Design review of a nanobody against ParE

The target is the plasmid stabilization system protein ParE from Bacteroidia.

Target sequence: MQNIYKLIWANEALLSLKEIIEYLEANWTQTEIKKFARLLDKHLNLLLKNPFLYPKDPALHNLRKAVISKQVSIFYRITSTEIHIISLFDNRQNPQKMRK

Starting nanobody, numbered sequentially along the chain: QVQLVESGGGLVQAGDSLRVSCAGSGFIFRIYGIGWFRQAPGKEREFVASITRDGRTNYADSVRGRFTISRDNAESMMYLQMNSLKPEDTAVYYCAAAFIDLLLSTYEPLYFYWGQGTQVTVSS

Folding the sequences together gives this model.
């Protein structure tokens, strides 16, 4: 079945993802890193298949929050046939980024 | 330091085969999805093929059935076997690595690490 949505990543989200990966590679075991990679892939595939899975949150400027793990969340919005990944948050790395 | 280094490009005739290689270092190669992109003169870079960390493959329609991607995680190597080459396959071929490797493997901005490219020229 062909997926009708595209993921479009904001630059800040790409930078945050790279920072999270670099942190994991520097501080965590290969097994833990692989587990995170699979969880991330799983949740992104779920969003492509069901973009409306998570509700809008008025407190987050109507962004939707997808929880990947206890430490990492994805903030996104939907426009037409695109899923816009606005930011990622990892509470192990920088708690102040949580309020974005 | 993270590196991806392509090799094996060259000049061949239409109908020939060529195998290009990509060697990765400075990152945990087996965790990343790896892809090949190509850029012909005057054109935008385009997706060619990708292989996930678990060995699933994806190909652009223009190369499906002619090109085969494979990886050797023990040696941190990826390969692209190119058969039945055509003049329109002429391009600089780049290998690239992405942490997210499912259906997103064709989206260039998620490839954080890139090689410098190897030239493949197919004469008619």
């Amino acid at each position: 079945m062909q997926n009708i949505y595209k993921l479009i990543w904001a630059n800040e989200a790409l930078l945050s993802l790279k920072e999270i990966i670099e942190y994991l590679e520097a501080n965590w075991t290969q097994t833990e890193i692989k587990k995170f990679a699979r969880l991330l892939d799983k949740h992104l595939n779920l969003l492509l298949k069901n973009p409306f899975l998570y509700p809008k949150d008025p407190a987050l400027h109507n962004l939707r929050k997808a929880v990947i793990s206890k430490q990492v969340s994805i903030f996104y919005r939907i426009t037409s046939t695109e899923i816009h990944i606005i930011s990622l948050f990892d509470n192990r790395q920088n708690p102040q980024k949580m309020r974005k | 330091q993270v590196q991806l280094v392509e090799s094996g490009g060259g000049l061949v005739q239409a109908g020939d085969s060529l195998r290009v290689s990509c060697a990765g270092s400075g990152f945990i190669f087996r965790i990343y999805g790896i892809g090949w992109f190509r850029q012909a003169p005057g054109k935008e870079r385009e997706f060619v093929a990708s292989i996930t960390r678990d060995g699933r493959t994806n190909y652009a329609d223009s190369v499906r059935g002619r090109f085969t991607i494979s990886r050797d995680n023990a040696e941190s190597m990826m390969y692209l076997q190119m058969n039945s080459l055509k003049p329109e396959d002429t391009a600089v071929y780049y290998c690239a690595a992405a942490f997210i490797d499912l259906l997103l493997s064709t989206y260039e901005p998620l490839y954080f690490y890139w090689g410098q490219g190897t030239q493949v020229t197919v004469s008619s």

All structures and outcomes here are computed predictions, and none has been checked by experiment.

The first step is L110I, in the binder's CDR3. This variant is predicted to engage the target less strongly than the starting design. Isoleucine still meets the target's W9 and L14, but the pose shifts, and despite some new contacts the binder loses its salt bridge from R53 to target D41 and the contact between its F99 and target L40. Branching nearer the backbone may seat the loop differently. The starting design remains the current lead.

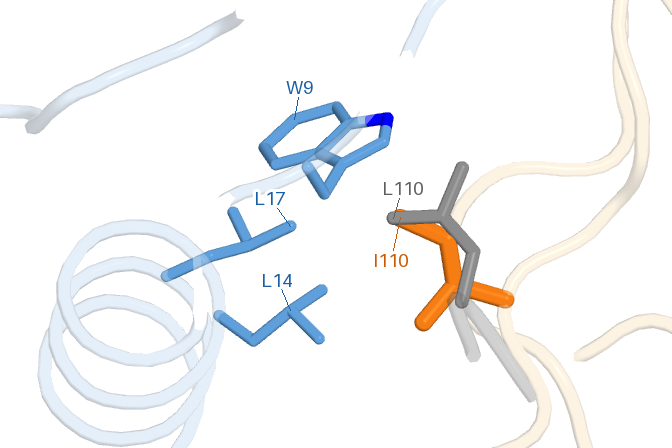
L110I beside target W9, L14 and L17, with the old side chain in gray, the new one in orange and target residues in blue. Throughout, dashed lines are the polar contacts of just the one model drawn; the description keeps to bonds found in a majority of the models.

Carrying R53N in CDR2, the modelled complex appears far less stable than the current lead. The binder's arginine forms a salt bridge with D41 on a target helix, and asparagine is both shorter and uncharged. Losing that pairing is a likely cost, though the variant has no reliable pose to inspect. R53 stays.

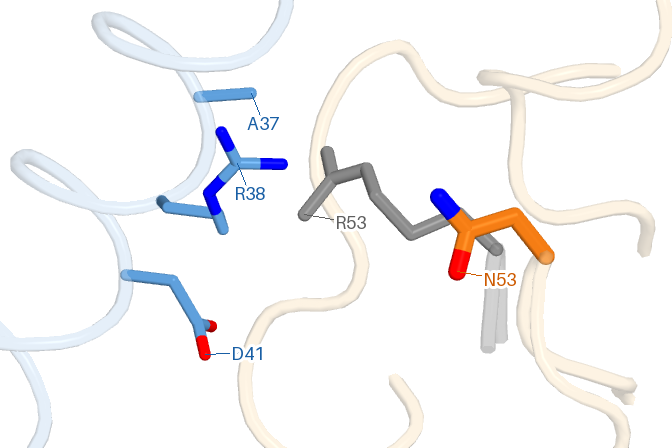
R53N near target A37, R38 and D41.

With R53V, the current lead is expected to remain the better binder. Valine offers neither charge nor hydrogen bonding to target D41, and again the binder cannot be placed with confidence. The contacts do not explain why the penalty is smaller than for asparagine.

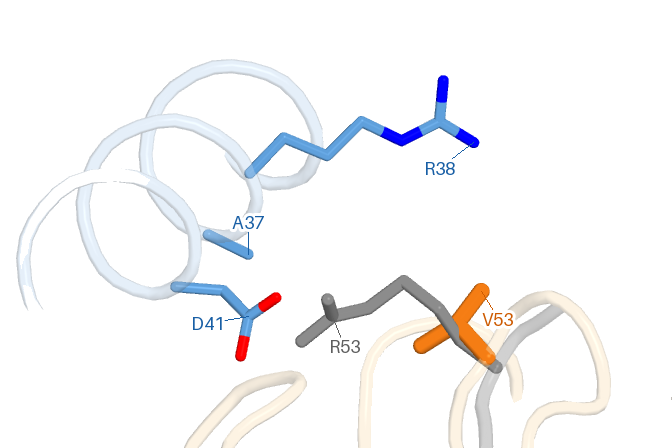
R53V near target A37, R38 and D41.

The R53F variant is predicted to engage the target less strongly than the current lead. The ring rests against target R38, but the salt bridge to D41 is gone and binder F99 loses target L40. Polar, small nonpolar and aromatic replacements all fall short, which suggests that the long, positively charged side chain is what counts. R53 is retained.

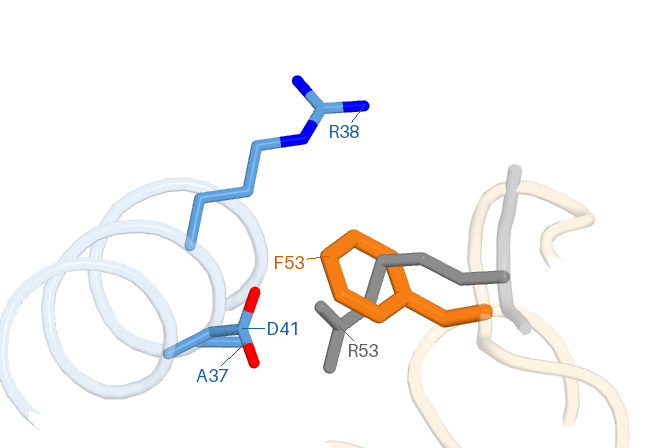
R53F near target A37, R38 and D41.

Carrying I100V in CDR3, the modelled complex appears more stable than the current lead. Isoleucine touches the target's W9, L17, L40 and L44, while valine, a methyl group smaller, keeps L40 and L44. Binder P109 also comes into contact with target L14. The smaller residue may let the loop settle differently in this setting while keeping the site hydrophobic. I100V is carried forward.

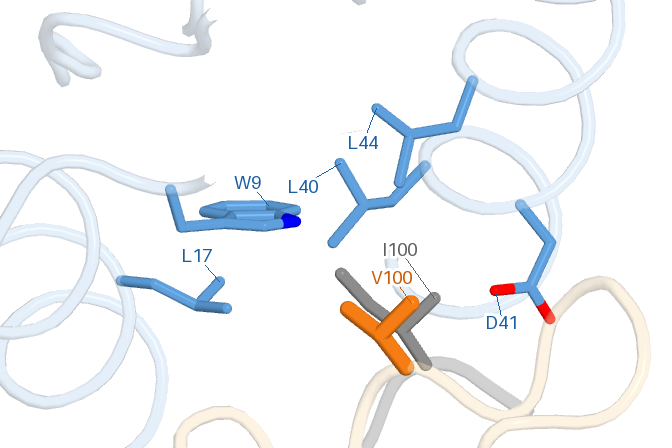
I100V among target W9, L17, L40, D41 and L44.

Against L110A, the current lead is expected to be much the better binder. Leucine covers target W9 and L14, whereas alanine only grazes L14. Binder Y107 moves toward L14, giving up both its contact with W9 and its hydrogen bond to that residue's backbone, and binder V100 trades L44 for W9. Leucine's bulk seems to hold this part of CDR3 in place, and it stays.

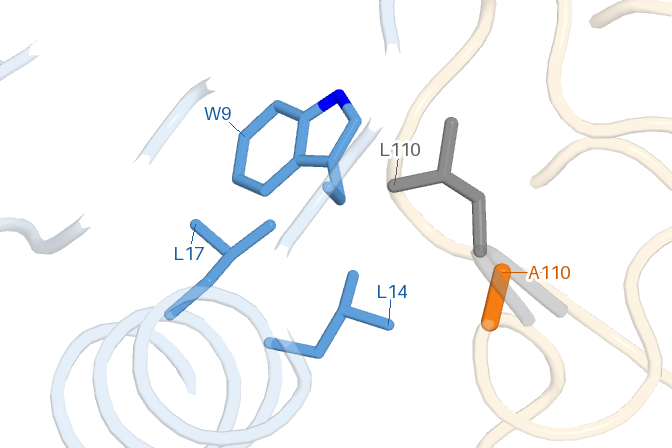
L110A beside target W9, L14 and L17.

The F99Y variant is predicted to engage the target far less strongly than the current lead. This CDR3 phenylalanine sits among the target's I21, I33, F36, A37 and L40, all nonpolar helix residues. Tyrosine yields no dependable pose, so the reason is an inference: its hydroxyl probably finds neither room nor a hydrogen-bond partner there. F99 is kept.

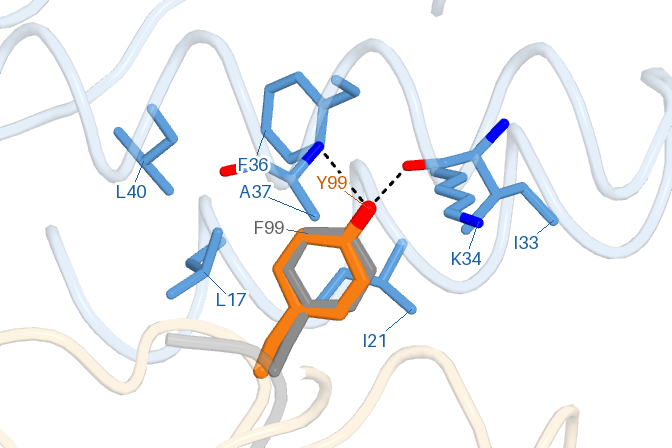
F99Y among target L17, I21, I33, K34, F36, A37 and L40.

Carrying I28N+I31L in CDR1, the modelled complex appears more stable than the current lead. Binder I28 lies against target Q30 and I33. Asparagine gives up I33 but hydrogen bonds to Q30 and E25, and also reaches E25 through a backbone hydrogen bond. Binder L31 touches target I33 and K34 just as isoleucine does. An amide suits the polar E25 and Q30, though this step cannot separate the two substitutions. Both are carried forward.

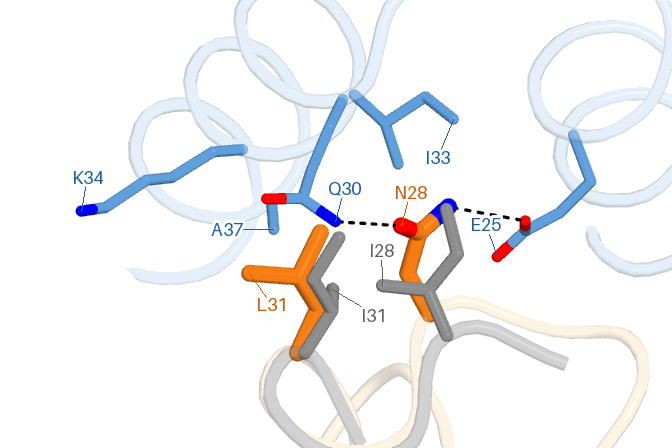
I28N+I31L beside target E25, Q30, I33, K34 and A37.

If L102I+L103G+T106D goes ahead in CDR3, the current lead is expected to be outperformed as a binder. I102 meets the same target residues as leucine, namely D41, L44 and N45, and positions 103 and 106 make no lasting target contact before or after. The visible gain is between binder Y107 and target I8. Glycine's flexibility or an exposed aspartate could favor a useful loop shape, but no single substitution can be credited. All three join the current lead.

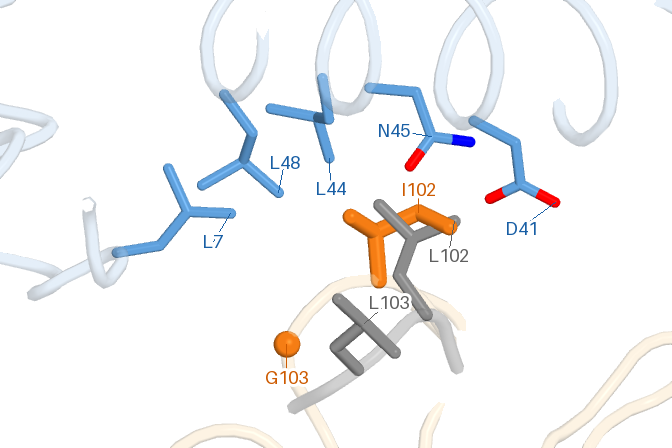
L102I+L103G near target L7, D41, L44, N45 and L48.

The R30K+A98Q+D101N variant is predicted to engage the target about as strongly as the current lead. In CDR1, K30 hydrogen bonds to target Q30, which the arginine only brushes in the current lead. In CDR3, position 98 stays clear of the target, and N101 removes a negative charge close to target D41. Binder Y107, however, loses target I8. Gains and losses may cancel, and the set is not adopted.

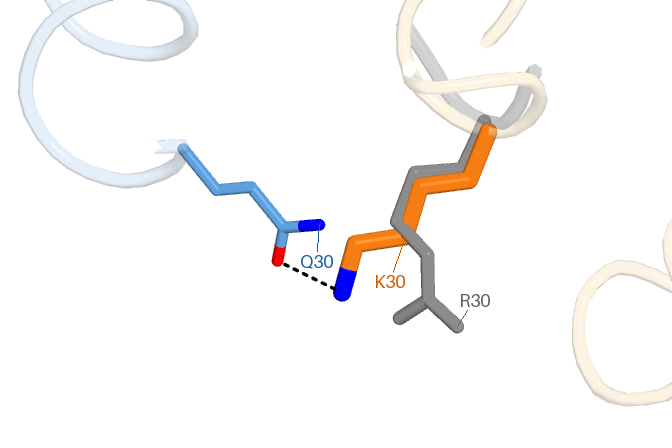
R30K beside target Q30.

Carrying Y107M+P109T+F112L in CDR3, the modelled complex appears far less stable than the current lead. Y107 lies along the target strand at I8 and W9 and hydrogen bonds to the W9 backbone, while methionine merely skims L7. T109 keeps little of proline's contact with target L14. F112 spans target L14, L17, K18 and I21, of which leucine retains only K18. Binder N28 also loosens from target E25. Losing both aromatic rings plausibly uncovers much hydrophobic surface, though each substitution's share is unknown. None is kept.

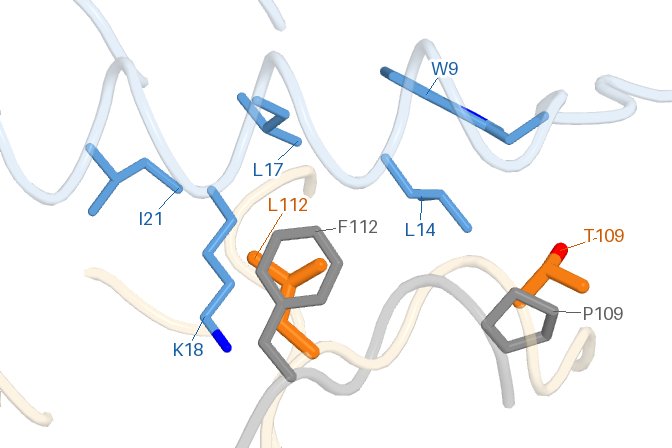
F112L+P109T near target W9, L14, L17, K18 and I21.

With L31D+Y32W+I102T, the current lead is expected to remain by far the better binder. The pose shifts and new polar contacts form: binder D31 makes a salt bridge with target K34 and a backbone hydrogen bond to R38, and binder T102 hydrogen bonds to target D41. But position 31 leaves target I33, W32 moves to target A37 in place of tyrosine's hydrogen bond to E25, and binder N28 loses E25 too. The new bonds apparently cannot make up for displacing CDR1, and the set is dropped.

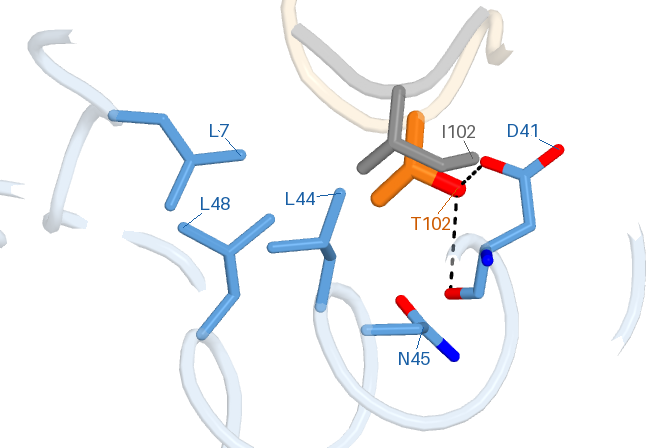
I102T near target L7, D41, L44, N45 and L48.

The L104G+L110A variant is predicted to engage the target far less strongly than the current lead. Binder position 104 has no persistent target contact with either residue, while alanine at 110 again gives up target W9 and scarcely reaches L14. Binder Y107 loses target I8, and N28 loses part of its hold on E25. L110A alone carries a large penalty in an earlier step, so it could account for this result, leaving the effect of L104G open. Both leucines stay.

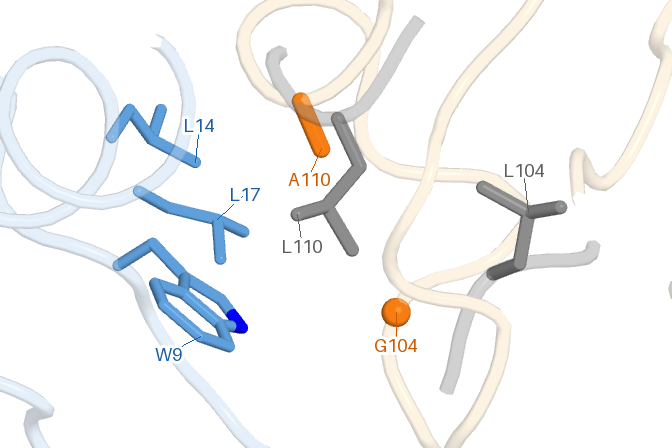
L110A+L104G near target W9, L14 and L17.

Carrying L110W, the modelled complex appears far less stable than the current lead. Tryptophan touches target W9 but not L14. Binder Y107 comes away from target I8 and the W9 side chain, and P109 from L14, as though the large ring crowds them out. With smaller, larger and differently branched residues all faring worse, this position seems to need leucine's particular shape. L110 is retained.

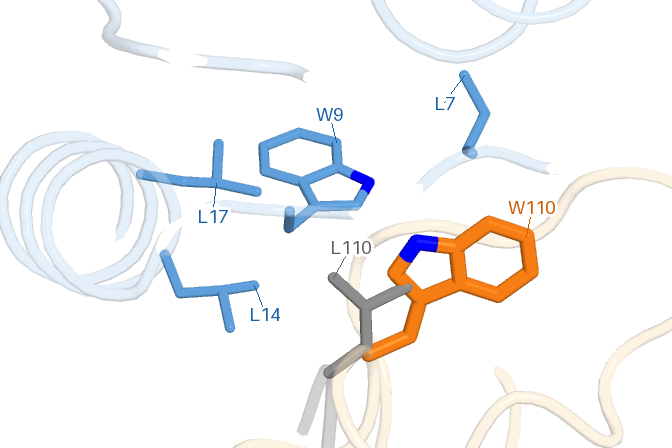
L110W beside target L7, W9, L14 and L17.

If V100I goes ahead, the current lead is expected to be roughly matched as a binder. By this step V100 touches target W9 and L17, and restoring isoleucine adds L40 and L44 without a clear benefit. Valine's earlier advantage may therefore depend on the surrounding sequence, which has since changed. Either residue appears to fit now, and V100 stays.

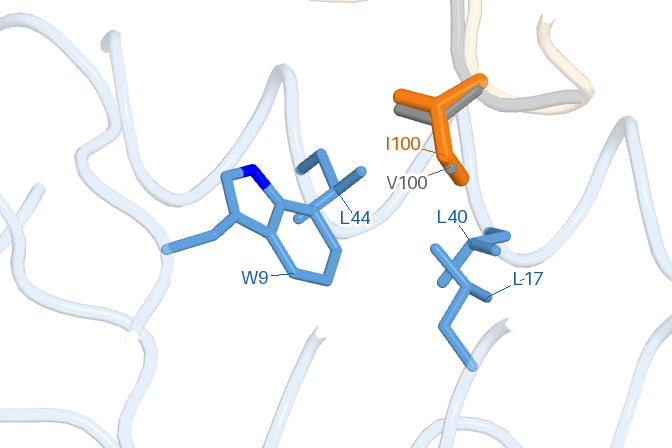
V100I among target W9, L17, L40 and L44.

The R56G variant, altered in CDR2, is predicted to engage the target more strongly than the current lead. Neither residue makes a steady target contact, and the only new proximity, binder R53 near the likewise positive target R38, would not be expected to help. The contacts do not explain the gain, although less positive charge on CDR2 or a freer backbone could contribute. R56G is carried forward.

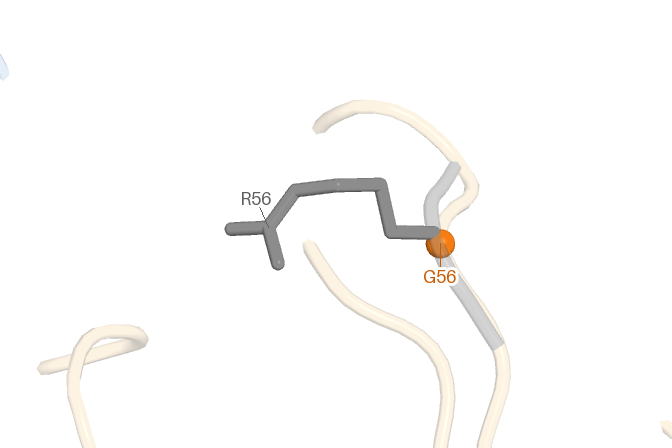
R56G on the binder, with no target residue close enough to be drawn.

Carrying Y32D+I102L, the modelled complex appears far less stable than the current lead, and no trustworthy pose emerges. Binder Y32 leans on target E25 and hydrogen bonds to it, so aspartate would remove the ring and bring a negative charge toward that glutamate. Leucine at 102 is present in earlier leads, where it meets target D41, L44 and N45. That makes Y32D the likelier cause, without isolating it. Neither is kept.

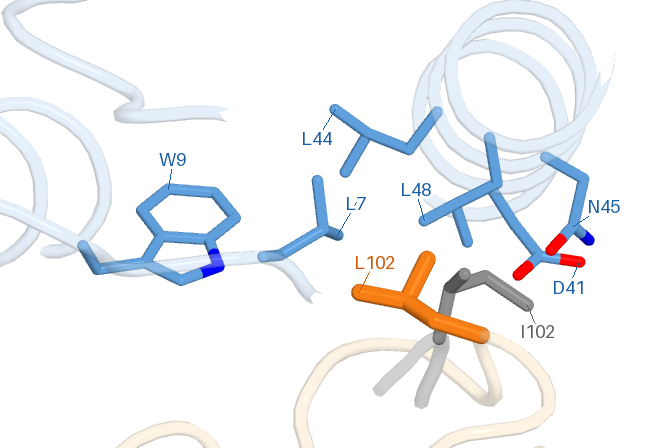
I102L near target L7, W9, D41, L44, N45 and L48.

Against L31K+Y32E in CDR1, the current lead is expected to be much the better binder. The variant's placement is too uncertain to read contacts from. In the lead's pose, lysine would replace a leucine lying against target I33 and K34, and glutamate would face target E25. Like-charge repulsion at either spot is plausible, as is the loss of nonpolar contact. L31 and Y32 stay.

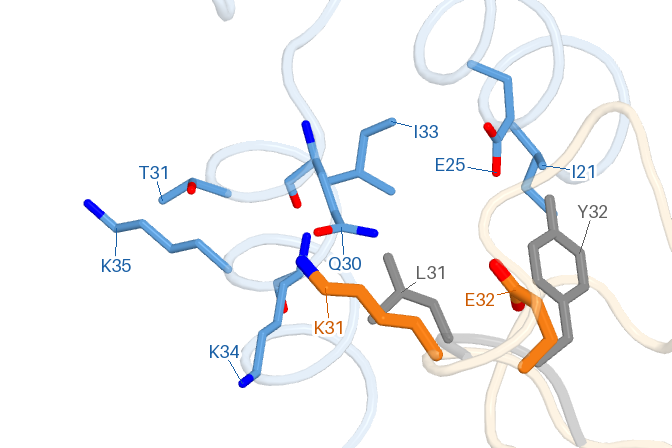
L31K+Y32E laid onto the earlier design's pose, near target I21, E25, Q30, I33 and K34.

The Y113F variant is predicted to engage the target far less strongly than the current lead. This CDR3 tyrosine makes only glancing contact with target K18, I21 and E22, and phenylalanine holds none of it steadily. Although binder L110 gains contact with target L14, both N28 and Y32 lose some contact with target E25. The hydroxyl may help position CDR1 indirectly, but its own contacts do not account for so large an effect. Y113 is retained.

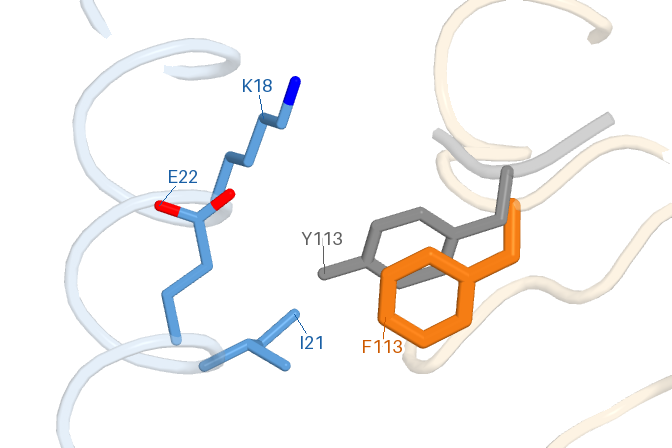
Y113F near target K18, I21 and E22.

The best design overall carries I28N+I31L+R56G+I100V+L102I+L103G+T106D. It is predicted to bind far better than the starting nanobody, and its interface is modelled with confidence.

Final sequence: QVQLVESGGGLVQAGDSLRVSCAGSGFNFRLYGIGWFRQAPGKEREFVASITRDGGTNYADSVRGRFTISRDNAESMMYLQMNSLKPEDTAVYYCAAAFVDIGLSDYEPLYFYWGQGTQVTVSS

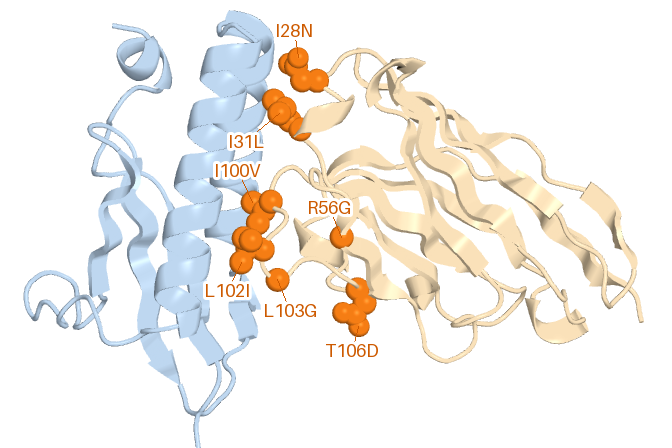
The whole final complex, with the target in pale blue, the binder in pale orange and side chains that differ from the start as orange spheres.

Against ParE, the predictions favor a hydrophobic CDR3 spread across the target's helices and the adjoining strand. Binder position 99 wants phenylalanine, without a hydroxyl, among target I21, I33, F36, A37 and L40. Position 100 takes valine or isoleucine near target W9 and L17, and position 110 wants leucine against W9. Binder I102 covers target D41, L44 and N45. Y107 on the target strand at I8 and W9, P109 on L14, and F112 across L14, L17, K18 and I21 are worth keeping, though they are tested only as a group.

Around that core, the predictions favor specific polar partners. These are binder R53 for target D41, N28 for target E25 and Q30, and Y32 for E25, with a nonpolar residue at binder position 31 against target I33 and K34. Binder D54 also pairs with target R38 in the final model, although no step tests it. Glycine at binder position 56 and tyrosine at 113 are preferred despite having little or no direct contact.

The predictions argue against removing the charge at binder position 53, resizing or rebranching L110, and stripping the hydroxyl from Y113. On evidence from combined substitutions, they also disfavor charged residues at 31 and 32, and new polar contacts gained at the expense of CDR1's hold on target E25.